Substitutions in a nanobody against the amidase AmpD

The target was 1,6-anhydro-N-acetylmuramyl-L-alanine amidase AmpD, from Pseudomonadota.

Target sequence: MPIDQGWLEGARRLVSPNQDVRPEGEISLLVLHSISLPPGQFSGDAIERLFTNRLDAEAHPYFAAISGLRVSAHLLIRRDGGCVQFVPFTARAWHAGRSWWRDGQRWRRALNDFSVGIELEGMR

Starting nanobody, numbered sequentially along the chain: EVQLVESGGGLVQPGGSLRLSCTASGMKYPYWALGWYRQAPGNQRELAATISRRDITTYADSVKGRFTISRDKNTVYLQMNSLKPEDTAVYYCHLLELETIYHPTDYWGQGTQVTVSS

A model of the two together, with the target as the first chain:
């Protein structure tokens, strides 16, 4: 699918405030996450609400537990194949926290800086 | 290592009160919720009440208005008033702890028997 200035053509755009500048502009890693929210549920808009800071903390004990968390990913791919983009690929999404990656013989930290985070709706 | 220390169960007459407590220790991450689930014989374990680190509470409909959950740091208290025979169950302290939104972990206490009987 074509990409225009970091945005995937054909994906629904729902801009997340949980993004910032990539310090060096490098994009060299793809990180896949499995997500369901609440765990085991695969409908509704909770993931979209989480990534846009609109999650209803009183709706479920799990949402209460993660209340105040500021996270995002670049893409969400839903079980029906629907695709939502929250962060342009050129910007840093907040999906990996503190993290390390082995690049050949080198360990790299801060995976958010140089990766694209894709959420796959599903159980781990 | 996470540990859950429960207390406060027992036998009580209908209309009576009990207070449960649970202290959680060994948590590694700042995002969690702590509370109780209960299980009567022959039934599935069901939520009674939970409270998050940010003091956001959730109650089962069957206990609303009769049970009150509160927190002092990592200790939670369940004040159970106007107890009914239907409240008879094993009450399990439950901790939900999150390393990330991708890695939730459930911890369970050993359970405390609450019996409401004349």

Every structure and binding outcome here was computed, and none was measured.

1. With Pro104→His in CDR3, the binder was predicted to bind more strongly. Proline had rested against the target's Tyr62. Histidine kept that contact and reached target Pro39, while the binder's Ile101 picked up Leu69. The larger ring probably covered more surface, and this variant became the working design.

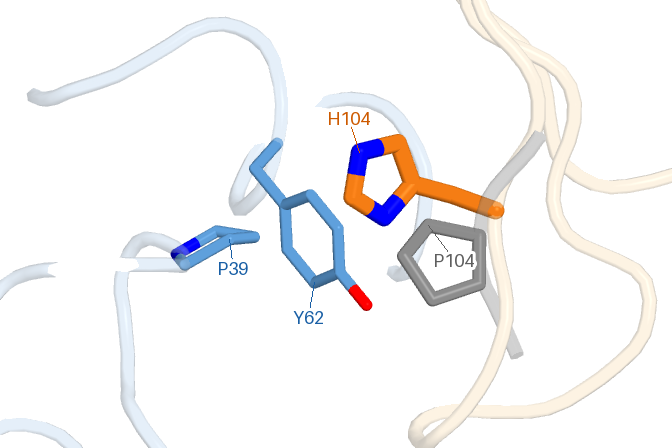
Pro104→His beside target Pro39 and Tyr62, with the old side chain gray, the new one orange and target residues blue. Each close-up shows one of several predicted models, with close polar atoms joined by dashes; the text goes by what most predictions agree on, which may be fewer bonds.

2. Variant Tyr31→Ile, in CDR1, showed a large loss in predicted affinity. Tyrosine had lain against the target's Ala65, Ile66, Leu69 and Trp100. With isoleucine, the complex could not be modelled reliably, suggesting that this nonpolar patch needed a broad ring. We kept tyrosine.

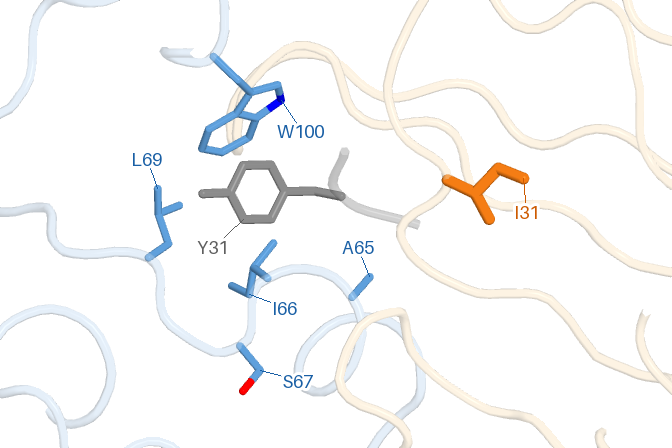
Tyr31→Ile, laid onto the earlier pose, near target Ala65, Ile66, Leu69 and Trp100.

3. Next door, Trp32→Val was predicted to be severely detrimental to binding, and it left the binder's placement uncertain. Tryptophan had only grazed target Ala65, so its contacts did not explain the loss. It may have supported the shape of CDR1, and it stayed.

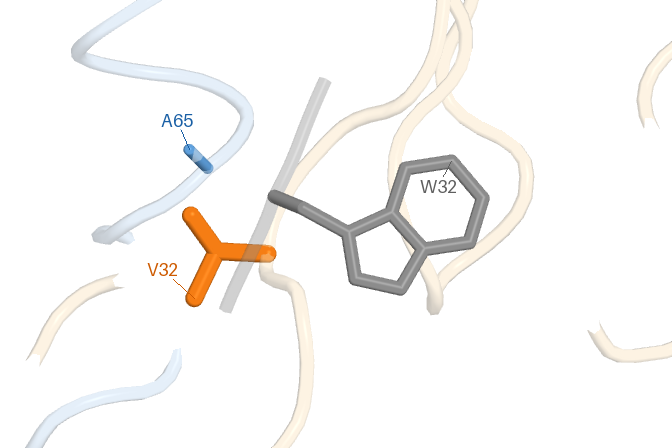
Trp32→Val near target Ala65.

4. When CDR2 carried Ser52→Ala, the binder was expected to bind more tightly. Both residues touched target Ala64, where a methyl group plausibly fitted better than a polar hydroxyl. The binder's Arg53 gained contact with Ala65 and a hydrogen bond to the Ser67 backbone, although Arg54 stopped packing against Ser67 and Ile101 left Leu69. We carried alanine forward.

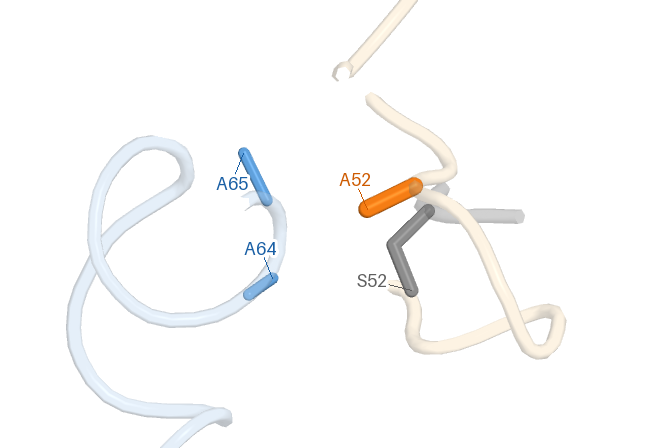
Ser52→Ala beside target Ala64 and Ala65.

5. The combination Tyr29→Asn + Ile101→Phe + His103→Trp gave a loss in computed affinity. In CDR1, position 29 gave up a faint touch on target Trp100. In CDR3, Phe101 kept the backbone hydrogen bond to target Tyr62 and added Ile35, Leu50 and Leu69, while the previously unengaged position 103 brushed Arg124. The added contacts did not explain the decline, and no single substitution could be blamed. All three were dropped.

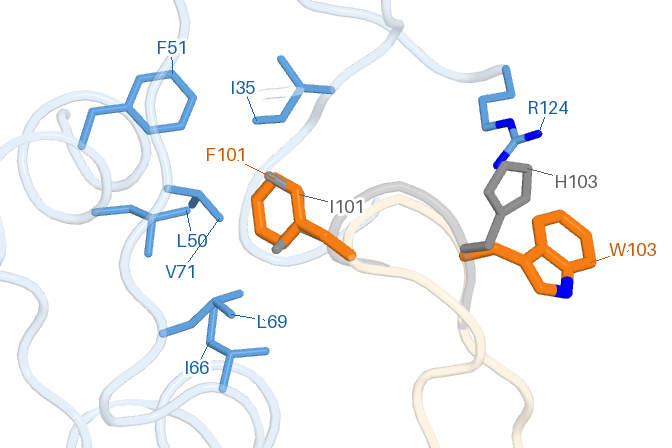
Ile101→Phe and His103→Trp, with target residues including Ile35, Leu50, Leu69 and Arg124.

6. Applied together, Thr58→Val + Thr100→Asn + Tyr102→His were predicted to benefit binding. In CDR2, Val58 extended threonine's contact with target Pro61 to Glu58 and His60. In CDR3, Asn100 traded a marginal touch on Tyr62 for contact with the target's Trp100. His102 lost Ile35 but, like tyrosine, lay against His33 and Glu119 and hydrogen-bonded to the latter. Better nonpolar packing at 58 may have helped, but no substitution was isolated. All three entered the working design.

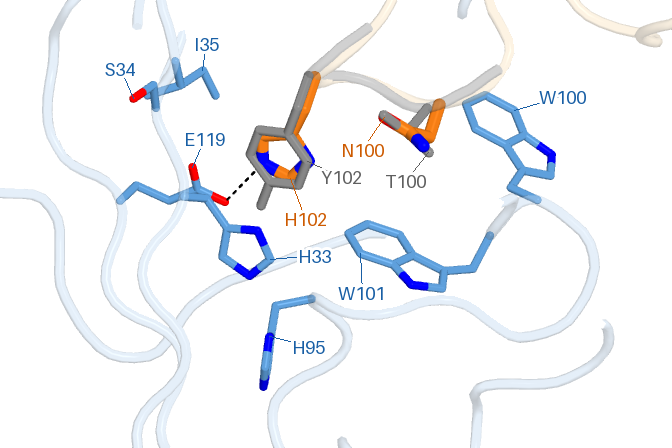
Tyr102→His and Thr100→Asn, with target residues including His33, Ile35, Trp100 and Glu119.

7. With Ala52→Met, the binder was predicted to bind far more weakly. Alanine had sat against target Ala64, whereas methionine yielded no dependable model of the complex. The long side chain probably lacked room, and alanine remained.

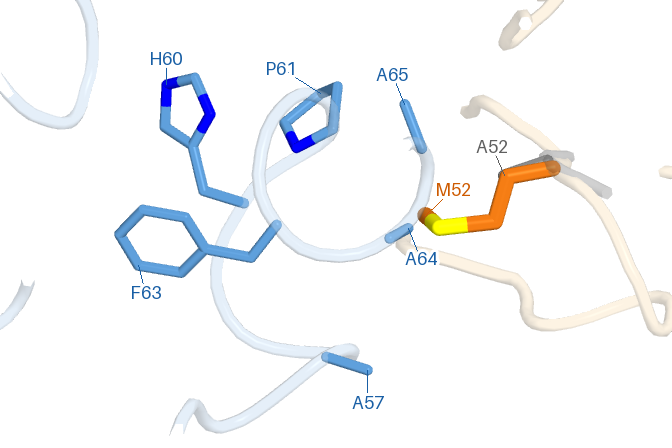
Ala52→Met, laid onto the earlier pose, near target Pro61, Ala64 and Ala65.

8. Variant Glu99→Tyr, in CDR3, showed essentially no change in predicted affinity. Glutamate had just skimmed target Trp100, and tyrosine found no lasting partner. The position seemed to contribute little, so we kept glutamate.

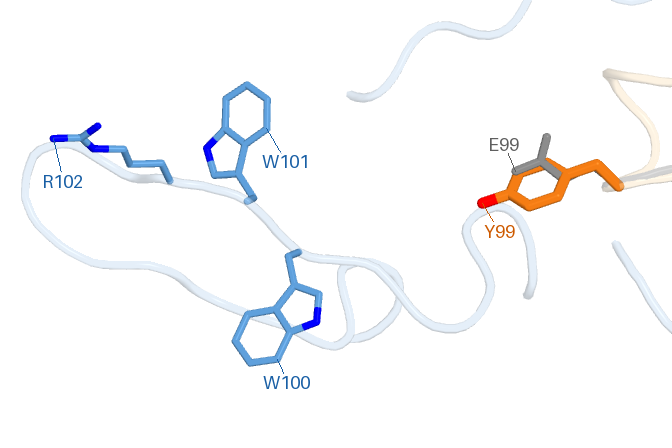
Glu99→Tyr near target Trp100, Trp101 and Arg102.

9. In CDR2, Thr50→Asp was predicted to be detrimental to binding. Both residues met target Pro61, and the binder's Leu98 gained contact with Ala65. A carboxylate against a nonpolar proline ring likely lost water without finding a compensating partner. Threonine stayed.

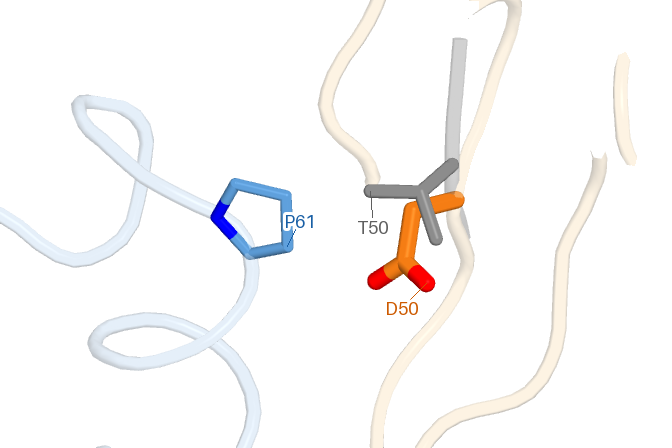
Thr50→Asp beside target Pro61.

10. Given Tyr31→Trp, the binder was expected to bind about as strongly as before. Tyrosine now touched target Leu69; tryptophan reached Ile66 as well, but the binder's Arg54 lost its hydrogen bond to the Ser67 backbone. Set beside the isoleucine result, this suggested that either large aromatic ring could serve. We retained tyrosine.

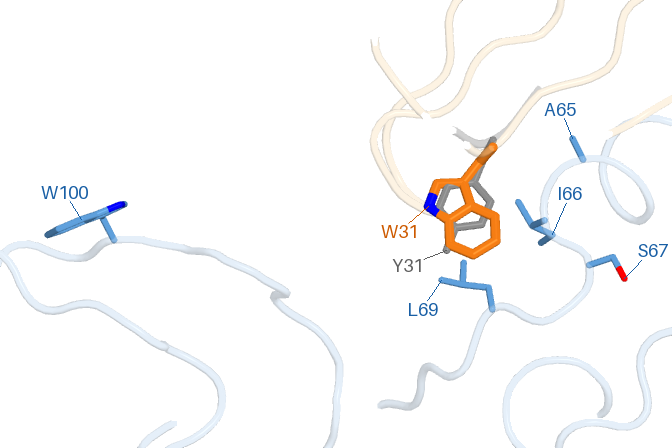
Tyr31→Trp near target Ile66, Ser67 and Leu69.

11. Variant Tyr29→His left computed affinity about the same. Neither ring held a stable contact with the target, which probably explained the tolerance. The binder's Arg53 gained a hydrogen bond to the backbone of target Ala65 without evident benefit, and the working design was unchanged.

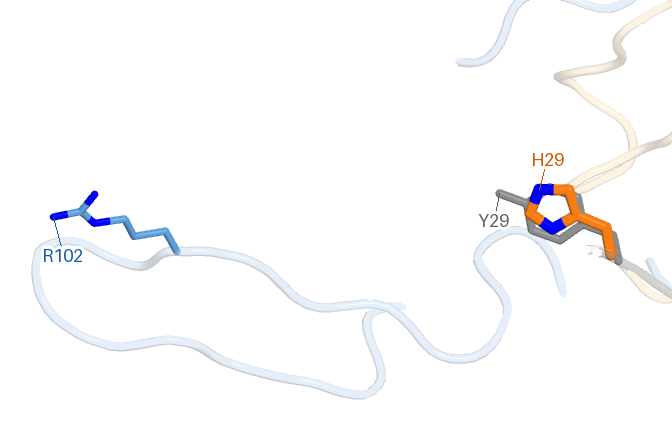
Tyr29→His with target Arg102.

12. In CDR2, Arg53→Leu was predicted to harm binding. Arginine had lain against target Ala65 and hydrogen-bonded to the Ser67 backbone. Leucine, shorter and without a side-chain donor, did neither. That loss apparently outweighed a new contact between the binder's Leu98 and Ala65, so arginine stayed.

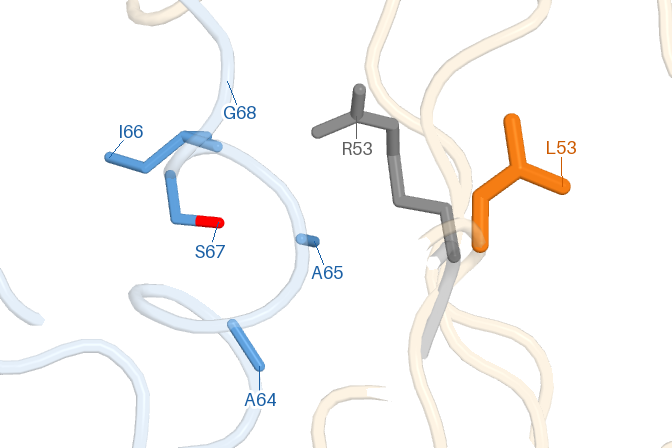
Arg53→Leu near target Ala65 and Ser67.

13. With Glu99→Asp, the binder was predicted to bind about as well as the working design. The shorter acid lost the glancing touch on target Trp100, and Arg53 again gained a hydrogen bond to the Ala65 backbone. As with tyrosine, position 99 appeared peripheral, and glutamate remained.

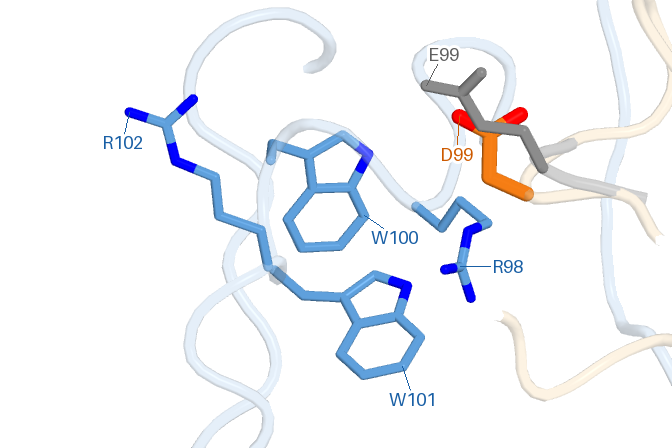
Glu99→Asp near target Arg98, Trp100 and Arg102.

14. Variant Leu98→Val, in CDR3, brought a gain in predicted affinity. Valine kept leucine's contacts with target Tyr62 and Ile66. The binder's Trp32 formed a backbone-to-backbone hydrogen bond with Ala65, and Leu96 also met Ala65. Meanwhile, Arg54 lost its hydrogen bond to the Ser67 backbone, and Ile101 lost its backbone bond to Tyr62. The smaller side chain may have let the loops settle closer around Ala65. This became the working design.

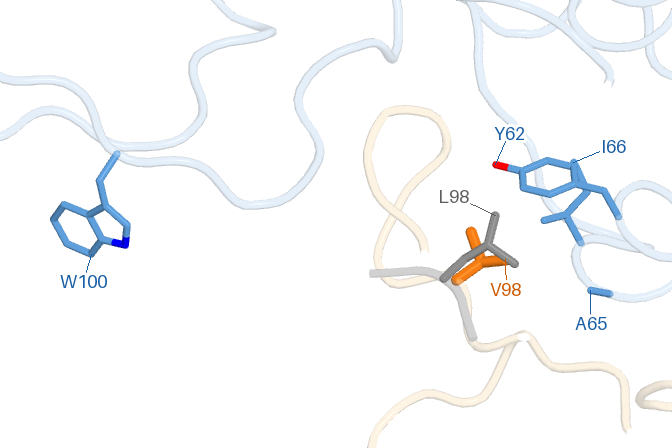
Leu98→Val beside target Tyr62, Ala65 and Ile66.

15. In CDR1, Ala33→Ile was predicted to be highly detrimental to binding. Alanine had lightly touched target Pro61 and Ala65, and isoleucine pressed against both. However, Trp32 lost its backbone bond to Ala65, and both framework Leu47 and Thr50 came away from Pro61. The added bulk seemed to wedge the surfaces apart, so we kept alanine.

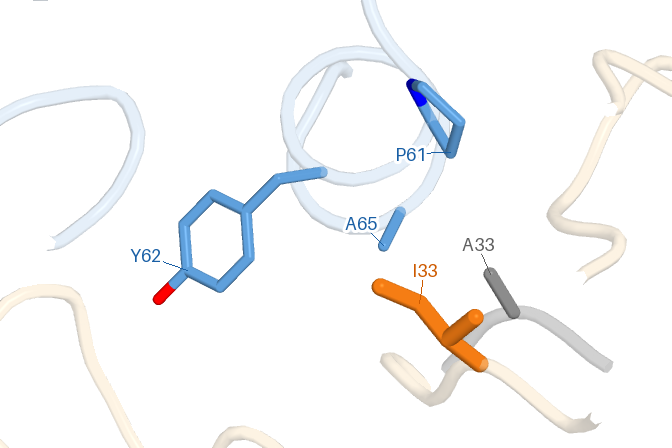
Ala33→Ile near target Pro61, Tyr62 and Ala65.

16. When Ala52→Met was tried again, now with Val98 present, the binder was again expected to bind far more weakly. Alanine's contact with target Ala64 gave way to a complex with no trustworthy arrangement. The site evidently remained too tight, and alanine stayed.

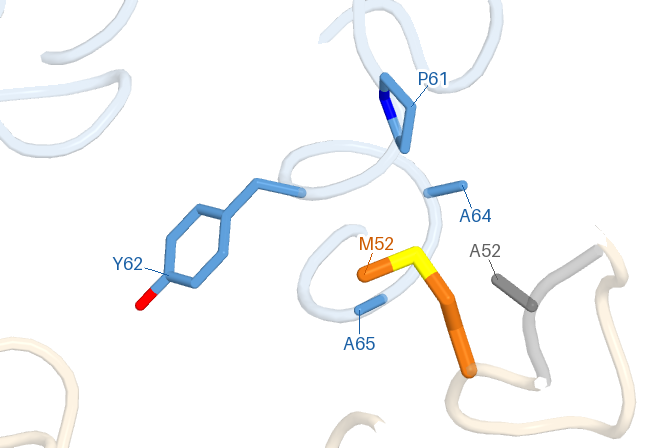
Ala52→Met near target Pro61, Tyr62, Ala64 and Ala65.

The best design overall was variant 14, carrying Ser52→Ala + Thr58→Val + Leu98→Val + Thr100→Asn + Tyr102→His + Pro104→His. It was predicted to bind far better than the starting nanobody, with a confidently modelled interface.

Final sequence: EVQLVESGGGLVQPGGSLRLSCTASGMKYPYWALGWYRQAPGNQRELAATIARRDITVYADSVKGRFTISRDKNTVYLQMNSLKPEDTAVYYCHLLEVENIHHHTDYWGQGTQVTVSS

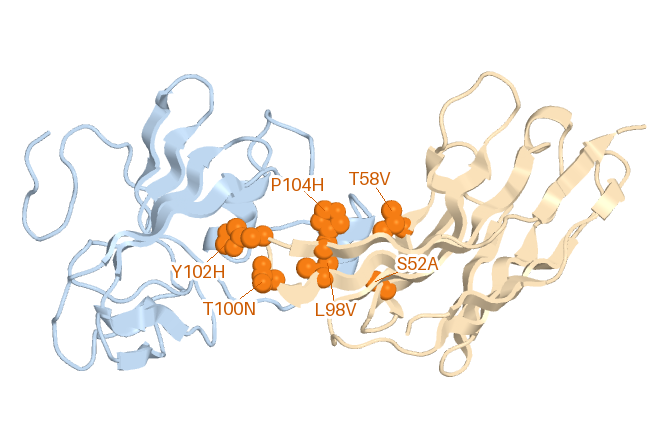
The whole final complex, with the target pale blue, the binder pale orange and side chains that differ from the start shown as orange spheres.

So what did this target want? The predictions favored a close, largely nonpolar fit around its helical residues Pro61, Tyr62, Ala64, Ala65 and Ile66. On the binder, that meant small alanines at 33 and 52, a compact valine at 98 beside Leu96, and uncharged Leu47, Thr50 and Val58 around Pro61. They also favored a large aromatic at 31 against target Ile66 and Leu69, and tryptophan at 32. Binder Ile56 covered Ala57 and Ala64, while Ile101 met Leu50, Phe51 and Val71.

Around that core, the predictions favored Arg53 bonding to the target's Ser67 backbone and His104 spanning Pro39 and Tyr62. Arg54 also bonded to Ser67, and position 102 offered a ring able to hydrogen-bond with Glu119, though neither was tested alone. Positions 29 and 99 tolerated the single substitutions tried. The predictions argued against bulk at 33 or 52, smaller aliphatic residues at 31 or 32, a negative charge at 50, and losing the hydrogen-bond donor at 53.